The starting design was a 63-residue minibinder that laid four strands against a DUF192 domain-containing protein from Anaerolineae.

Target sequence: MNPMSIVEIKNLSRPLHQPLQVAYCKDFGCKLRGLTFRRALAMDEGLLMDNLRESKLDSAIHMMGVFFDLGIIWLGEDLKVIDRQFARRWLSILSPSRPARYILEVHPDRLGEFEIGHEISY

Starting design: EELTFELRPANVKIDGKRMPALVLTISDDDGDAILHVLTPDGLFRFRENDPEDRERLEVEYLR

Predicted starting complex, target first:
Amino acid sequence: MNPMSIVEIKNLSRPLHQPLQVAYCKDFGCKLRGLTFRRALAMDEGLLMDNLRESKLDSAIHMMGVFFDLGIIWLGEDLKVIDRQFARRWLSILSPSRPARYILEVHPDRLGEFEIGHEISY
Amino acid sequence: EELTFELRPANVKIDGKRMPALVLTISDDDGDAILHVLTPDGLFRFRENDPEDRERLEVEYLR
């Protein structure tokens, strides 16, 4: 298994209240092993999945095997926020409002730090 | 573009290993689909139109 790199997420439109450092994964077959079957996610960690193209199909997510709630933020090729949704543990199956390239998964209390149109960097 | 979601329990065979699974099929209007397969070994993703993926996975859906 290749180790996933860690990147720091910044919101260029509105400074984050605290650091956010997430695992970065760009393989289509990338597994959510770091989140699947975990007991919790800290406020300063998460997962950034990169589909390498804008796609609604590739950007759909599900919460099966995830024991805690998540905040889901979809980003376009331009790294701007397209959509954000709360995902309930075990049950949610969600897709973005428009095709997205990136899926950022964070603690649900971090959702309020992102609004549609915000520009994100990593 | 509209996505269709279908969640079904199944028995799967992945790379020769048989396991119980939940299979979420996500498909679009263009006939493209991704199978998200949750097993005791973890989560697997298979693109329906990828021949290499199709060779790795056999699915027997339960009633």

Binder residues F5, L7, L22, L24 and L38 covered a hydrophobic patch formed by target F37, M64 and I93, while binder L3, I26 and I34 surrounded target L57. Between these patches, binder H36, L24 and L43 met target H62. At the edges, binder E1 reached target K56, and binder R45 and R47 lay against target F28.

All the structures and changes in binding described here were computed, not measured. Each mutant was built on the best design up to that point, called the parent sequence, and compared with it.

The first mutant changed F to Y at position 5, where the ring rested against target I93 from the first strand. In terms of predicted binding, it was neither a gain nor a loss relative to the parent sequence, and it was not kept. Y5 held the same contact, although binder L22 lost touch with target M64. The aromatic ring common to both residues probably did the work.

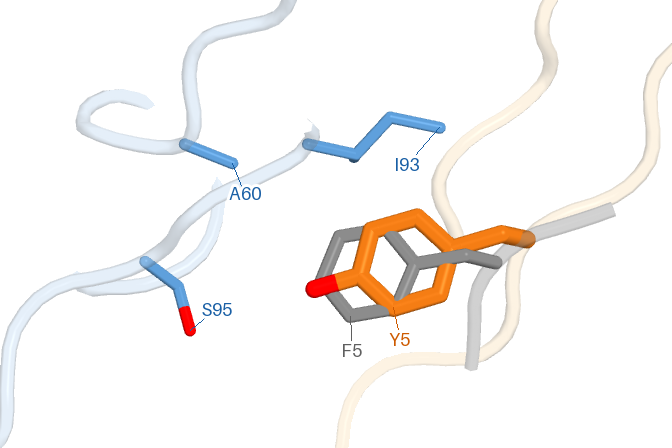
F to Y at binder position 5 near target A60, I93 and S95, with the old side chain in gray, the new one in orange and target residues in blue. In every panel, a dashed line is a polar contact in that particular model; some don't hold up in repeat predictions, and the text doesn't count them.

Next came D to S at position 32, a third-strand residue that only grazed target L57. The modelled interface was worse than that of the parent sequence. The mutant could not be placed on the target with confidence, and so faint an original contact does not explain the loss.

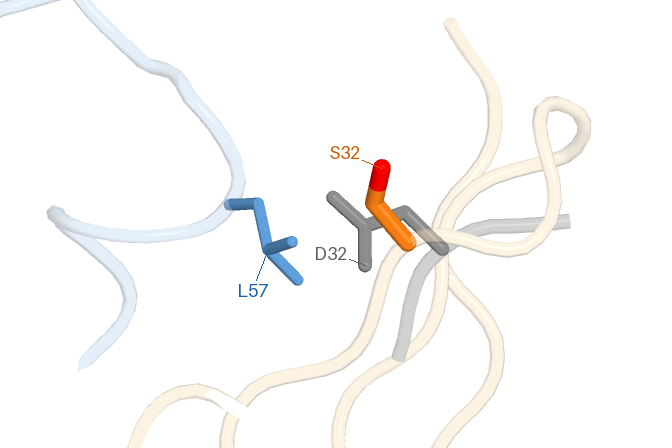
D to S at binder position 32, beside target L57.

The third mutant combined I to R at position 26 with H to M at position 36. I26, on the second strand, sat against target L57 and A60, and H36, on the third, was hydrogen-bonded to target H62. Against the parent sequence, the pair was predicted to lose heavily on binding. No reliable complex emerged. A charge in a hydrophobic contact and a missing hydrogen bond are both plausible costs, but their effects could not be separated.

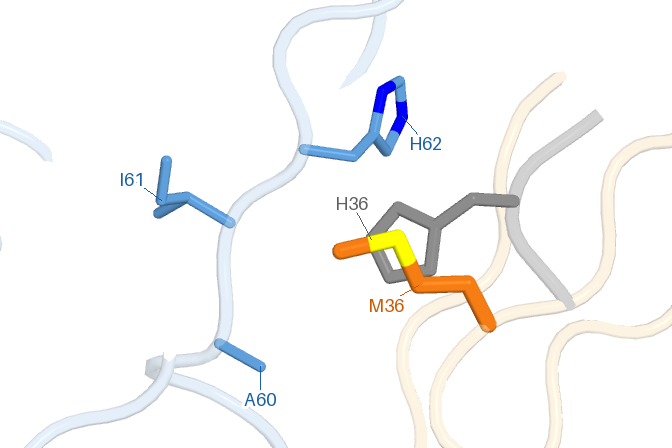
H to M at binder position 36, with target A60, I61 and H62.

Another pair joined D to K at position 32, at the fringe of target L57, with R to I at position 47. R47, on the fourth strand, leaned on target F28 and formed a salt bridge with target D58, despite the nearby positive charge of target R53. Introduced into the binder, these substitutions severely compromised predicted affinity. The binding mode became uncertain. Isoleucine cannot form a salt bridge, though the charge reversal at position 32 may also have contributed.

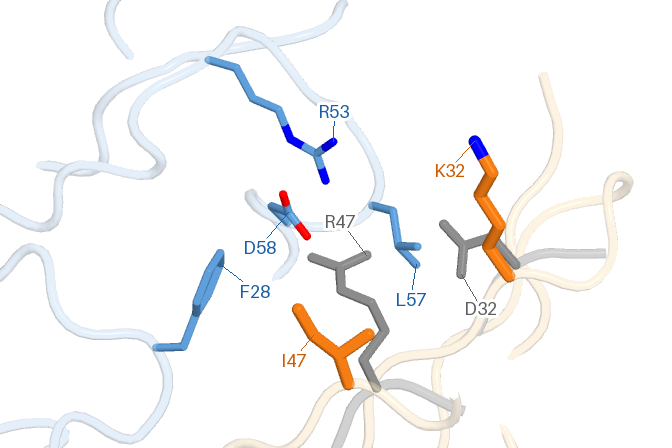
R to I at binder position 47 and D to K at position 32, with target F28, R53, L57 and D58.

The following mutant changed L to F at position 38, which contacted target F37 and M64, and L to A at position 43, which contacted target H62. In terms of computed binding, it stood about level with the parent sequence and was set aside. F38 lay against target H62 and M64, A43 merely brushed target F28 and L32, and binder L22 again lost target M64. The larger ring may have covered the part of target H62 that the smaller alanine left bare.

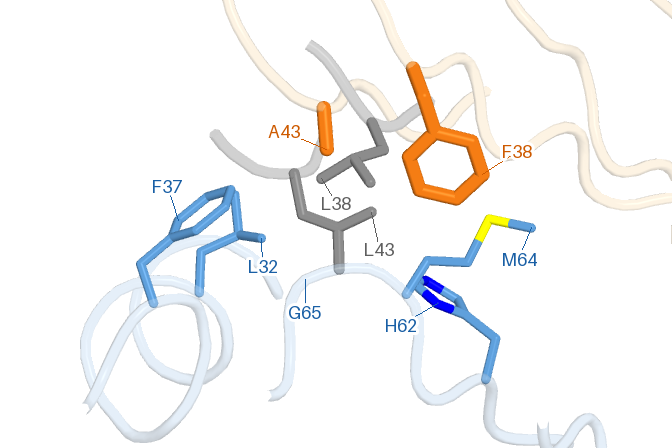
L to F at binder position 38 and L to A at position 43, with target L32, F37, H62, M64 and G65.

R to N at position 47 was then tried alone, replacing the arginine that touched target F28 and paired with target D58. The predicted interface was poorer than that of the parent sequence. No dependable placement was found. Asparagine is polar but short and neutral, so this result and the earlier isoleucine both suggest a need for arginine's reach and charge.

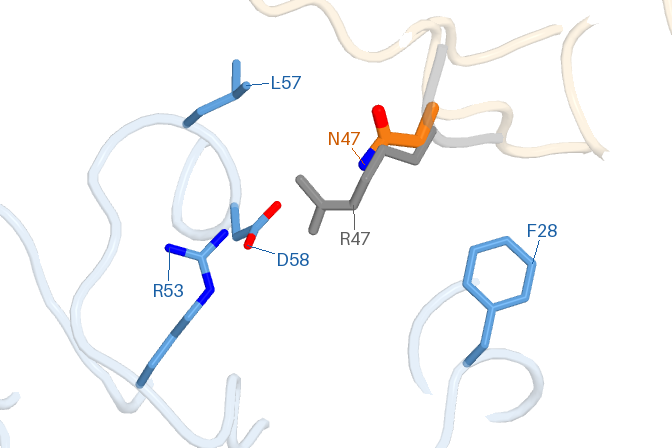
R to N at binder position 47, with target F28, R53, L57 and D58.

E to D at position 1 shortened the terminal residue, which made a backbone hydrogen bond to target K56. Against the parent sequence, this mutant was expected to lose on binding. Its position on the target was unresolved. The charge was unchanged and a backbone bond need not depend on the side chain, so the contacts offer no clear reason.

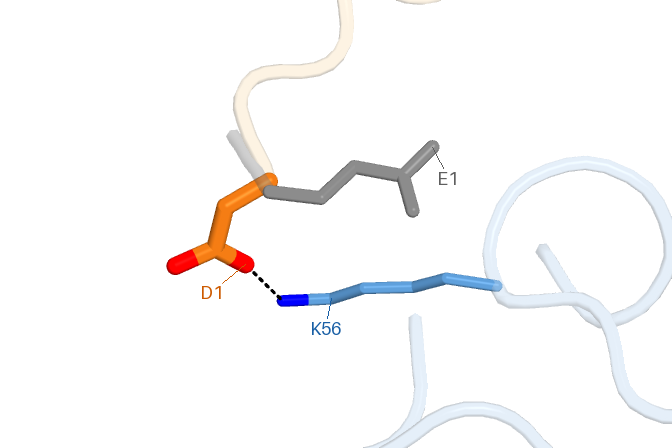
E to D at binder position 1, beside target K56.

L to H at position 3 altered a loop residue that nestled against target K56 and L57. Introduced into the binder, it lowered predicted affinity. The model gave no trustworthy arrangement of the two proteins. A polar ring is probably a poorer match than leucine for target L57 and the hydrocarbon stem of target K56.

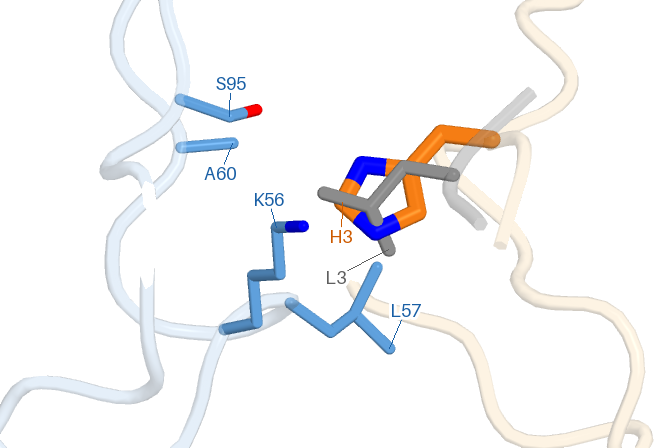
L to H at binder position 3, with target K56, L57, A60 and S95.

The next mutant paired P to T at position 40, a loop residue in glancing contact with target F37, with R to V at position 47, the partner of target D58. In terms of modelled binding, it was a step backward from the parent sequence. The complex was again poorly defined. Losing the proline may have mattered, but removal of the salt bridge was common to all three substitutions at position 47.

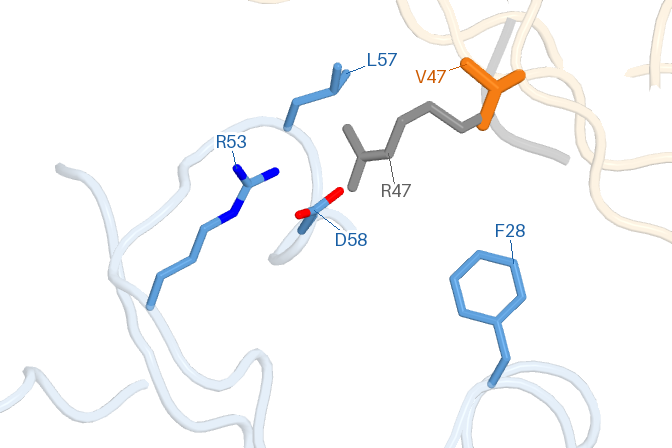
R to V at binder position 47, with target F28, R53, L57 and D58.

R to G at position 45 removed a fourth-strand side chain that lay against target F28. The computed interface was better than that of the parent sequence, and this mutant became the new parent. G45 only skimmed target F28 and L32. Binder L24 took up contact with target M64 as binder L7 and L22 let go of it, and binder I34 lost target D58. These contacts do not readily explain a gain, though shedding a bulky, charged side chain may have let the sheet settle differently.

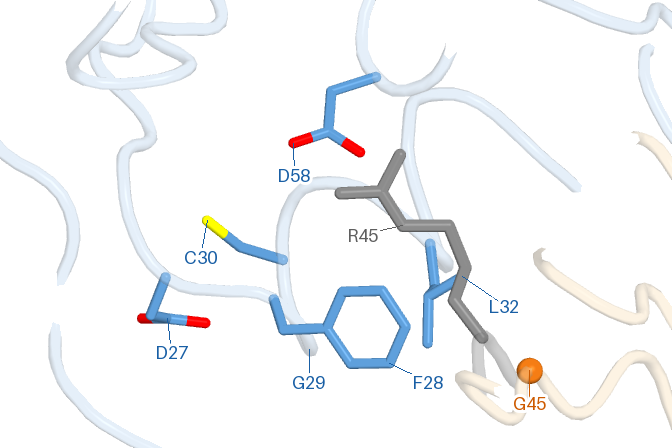
R to G at binder position 45, with target D27, F28, G29, C30, L32 and D58.

On this background, F to Y at position 44 changed a fourth-strand residue with no lasting target contact. Against the parent sequence, it was predicted to tie on binding, and it was not retained. Y44 also stayed clear of the target, which probably left its hydroxyl with nothing to contribute.

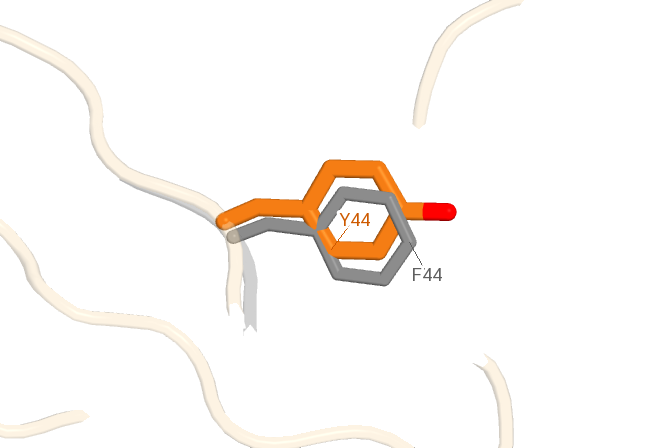
F to Y at binder position 44, with no target residue close enough to be drawn.

F to Y at position 44, away from the interface, was then combined with I to K at position 34, a third-strand residue resting on target L57. Introduced together, they reduced predicted affinity. K34 kept that contact and hydrogen-bonded to the backbone of target L57 and A60, while Y44 grazed target L32 and binder L43 settled against it. Since the tyrosine alone had been neutral, the lysine was the likelier cause. Its new bonds may not have repaid the cost of drawing a charge out of water.

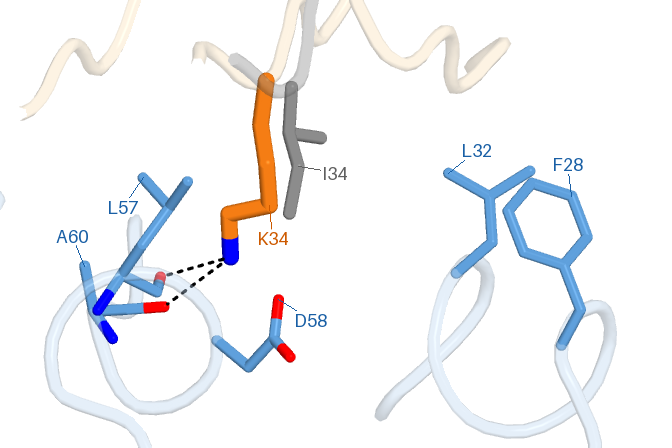
I to K at binder position 34, with target F28, L32, L57, D58 and A60.

I to K at position 34, beside target L57, next appeared with H to R at position 36, which replaced the hydrogen-bond partner of target H62. In terms of predicted binding, this was an improvement over the parent sequence, and both substitutions were carried forward alongside G45. K34 still lay along target L57 and now bonded to the backbone of target D58 as well as L57 and A60. R36 gave up the hydrogen bond but stretched across target L32 and H62, and binder L43 also gained target L32.

Lysine's amino group can donate three hydrogen bonds, so a third backbone partner may have made its burial affordable. Arginine at position 36 was never tried alone, however, so the credit belongs to the pair.

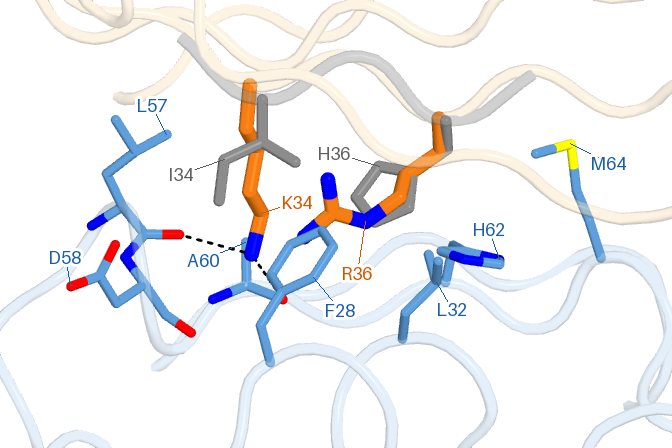
I to K at binder position 34 and H to R at position 36, with target F28, L32, L57, D58, A60, H62 and M64.

F to Y at position 44 was repeated in the new parent sequence, where the ring just reached target L32. The modelled interface was about as good as before, and the phenylalanine stayed. Y44 made the same faint contact, consistent with a position on the margin of the site.

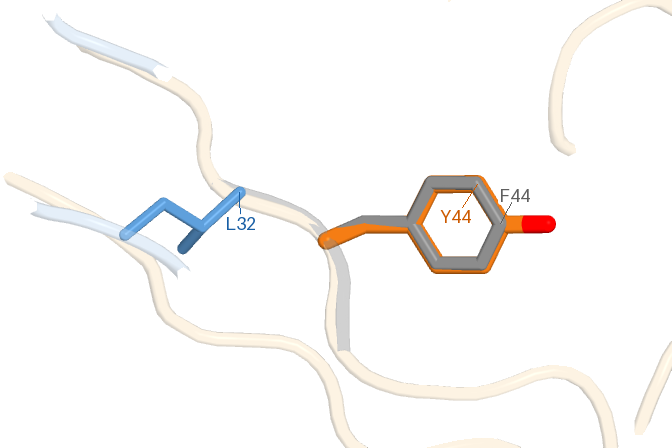
F to Y at binder position 44, beside target L32.

L to Y at position 38 enlarged a third-strand residue that by now only brushed target F37 and M64. Against the parent sequence, it was predicted to lose by a wide margin. Y38 lay against target M64 and hydrogen-bonded to its backbone and to target H62, and binder L7 regained target M64. However, binder L24 lost that methionine, and binder K34 lost its bond to target D58. Phenylalanine had been tolerated here in an earlier background with A43, so the hydroxyl, or a ring crowded beside binder L43, may have disturbed the neighboring contacts.

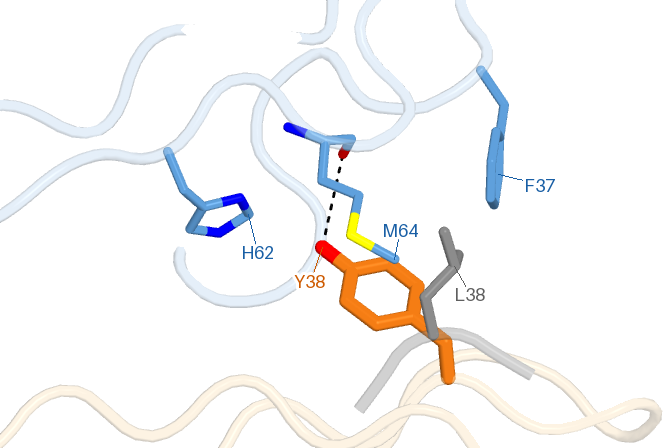
L to Y at binder position 38, with target F37, H62 and M64.

A further mutant changed E to W at position 1, which had the backbone bond to target K56, and L to W at position 43, which touched target L32 and H62. Introduced into the binder, the two tryptophans sharply weakened predicted affinity. W1 spread over target K56, S95, P96, R98 and P99. W43 contacted target L32, H62 and M64 and hydrogen-bonded to target T36, and binder D29 and D30 formed salt bridges with target K56. Yet binder L3 moved from target K56 and L57 to S95, and binder I26 also left target L57. Uncovering that leucine may have outweighed the additions, though neither tryptophan could be blamed individually.

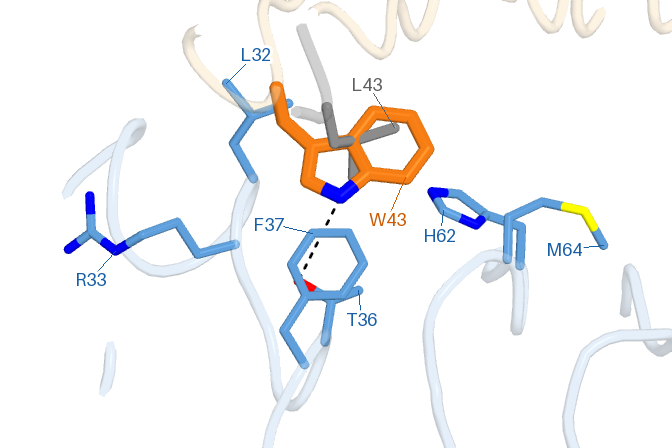
L to W at binder position 43, with target L32, R33, T36, F37, H62 and M64.

The best design overall therefore carried I to K at position 34, H to R at position 36 and R to G at position 45. It was predicted to bind far better than the starting design, with a confidently modelled interface.

Final design: EELTFELRPANVKIDGKRMPALVLTISDDDGDAKLRVLTPDGLFGFRENDPEDRERLEVEYLR

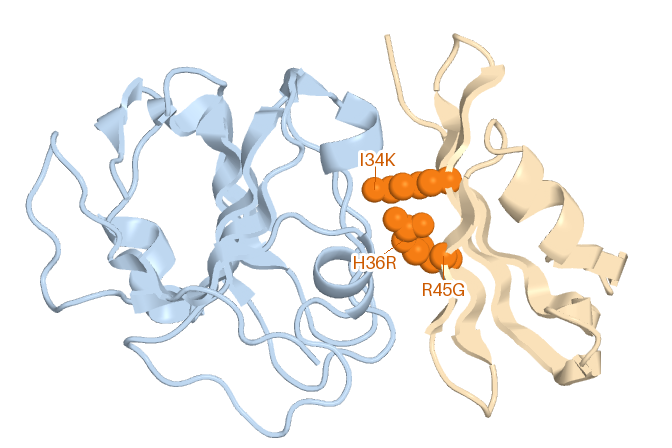
The whole final complex, with the target in pale blue, the binder in pale orange and the side chains that differ from the start as orange spheres.

For this target, the predictions favored hydrophobic cover of target L57 by binder L3 and I26, with leucine at binder position 24 spanning target H62, M64 and I93 and an aromatic ring at position 5 against target I93. They favored lysine at position 34, bonded to the backbone of target L57, D58 and A60, when accompanied by arginine at position 36, which shared target L32 and H62 with binder L43. Position 47 did best as an arginine paired with target D58, position 45 did better as glycine than as arginine, and binder E1 and D32 were best left unchanged.

The predictions disfavored polar replacements in the cover of target L57, loss of the salt bridge to target D58, tyrosine at position 38, and the two tryptophans at positions 1 and 43 together. New hydrogen bonds and larger contact surfaces did not help in the models where they displaced the contacts around target L57 and D58.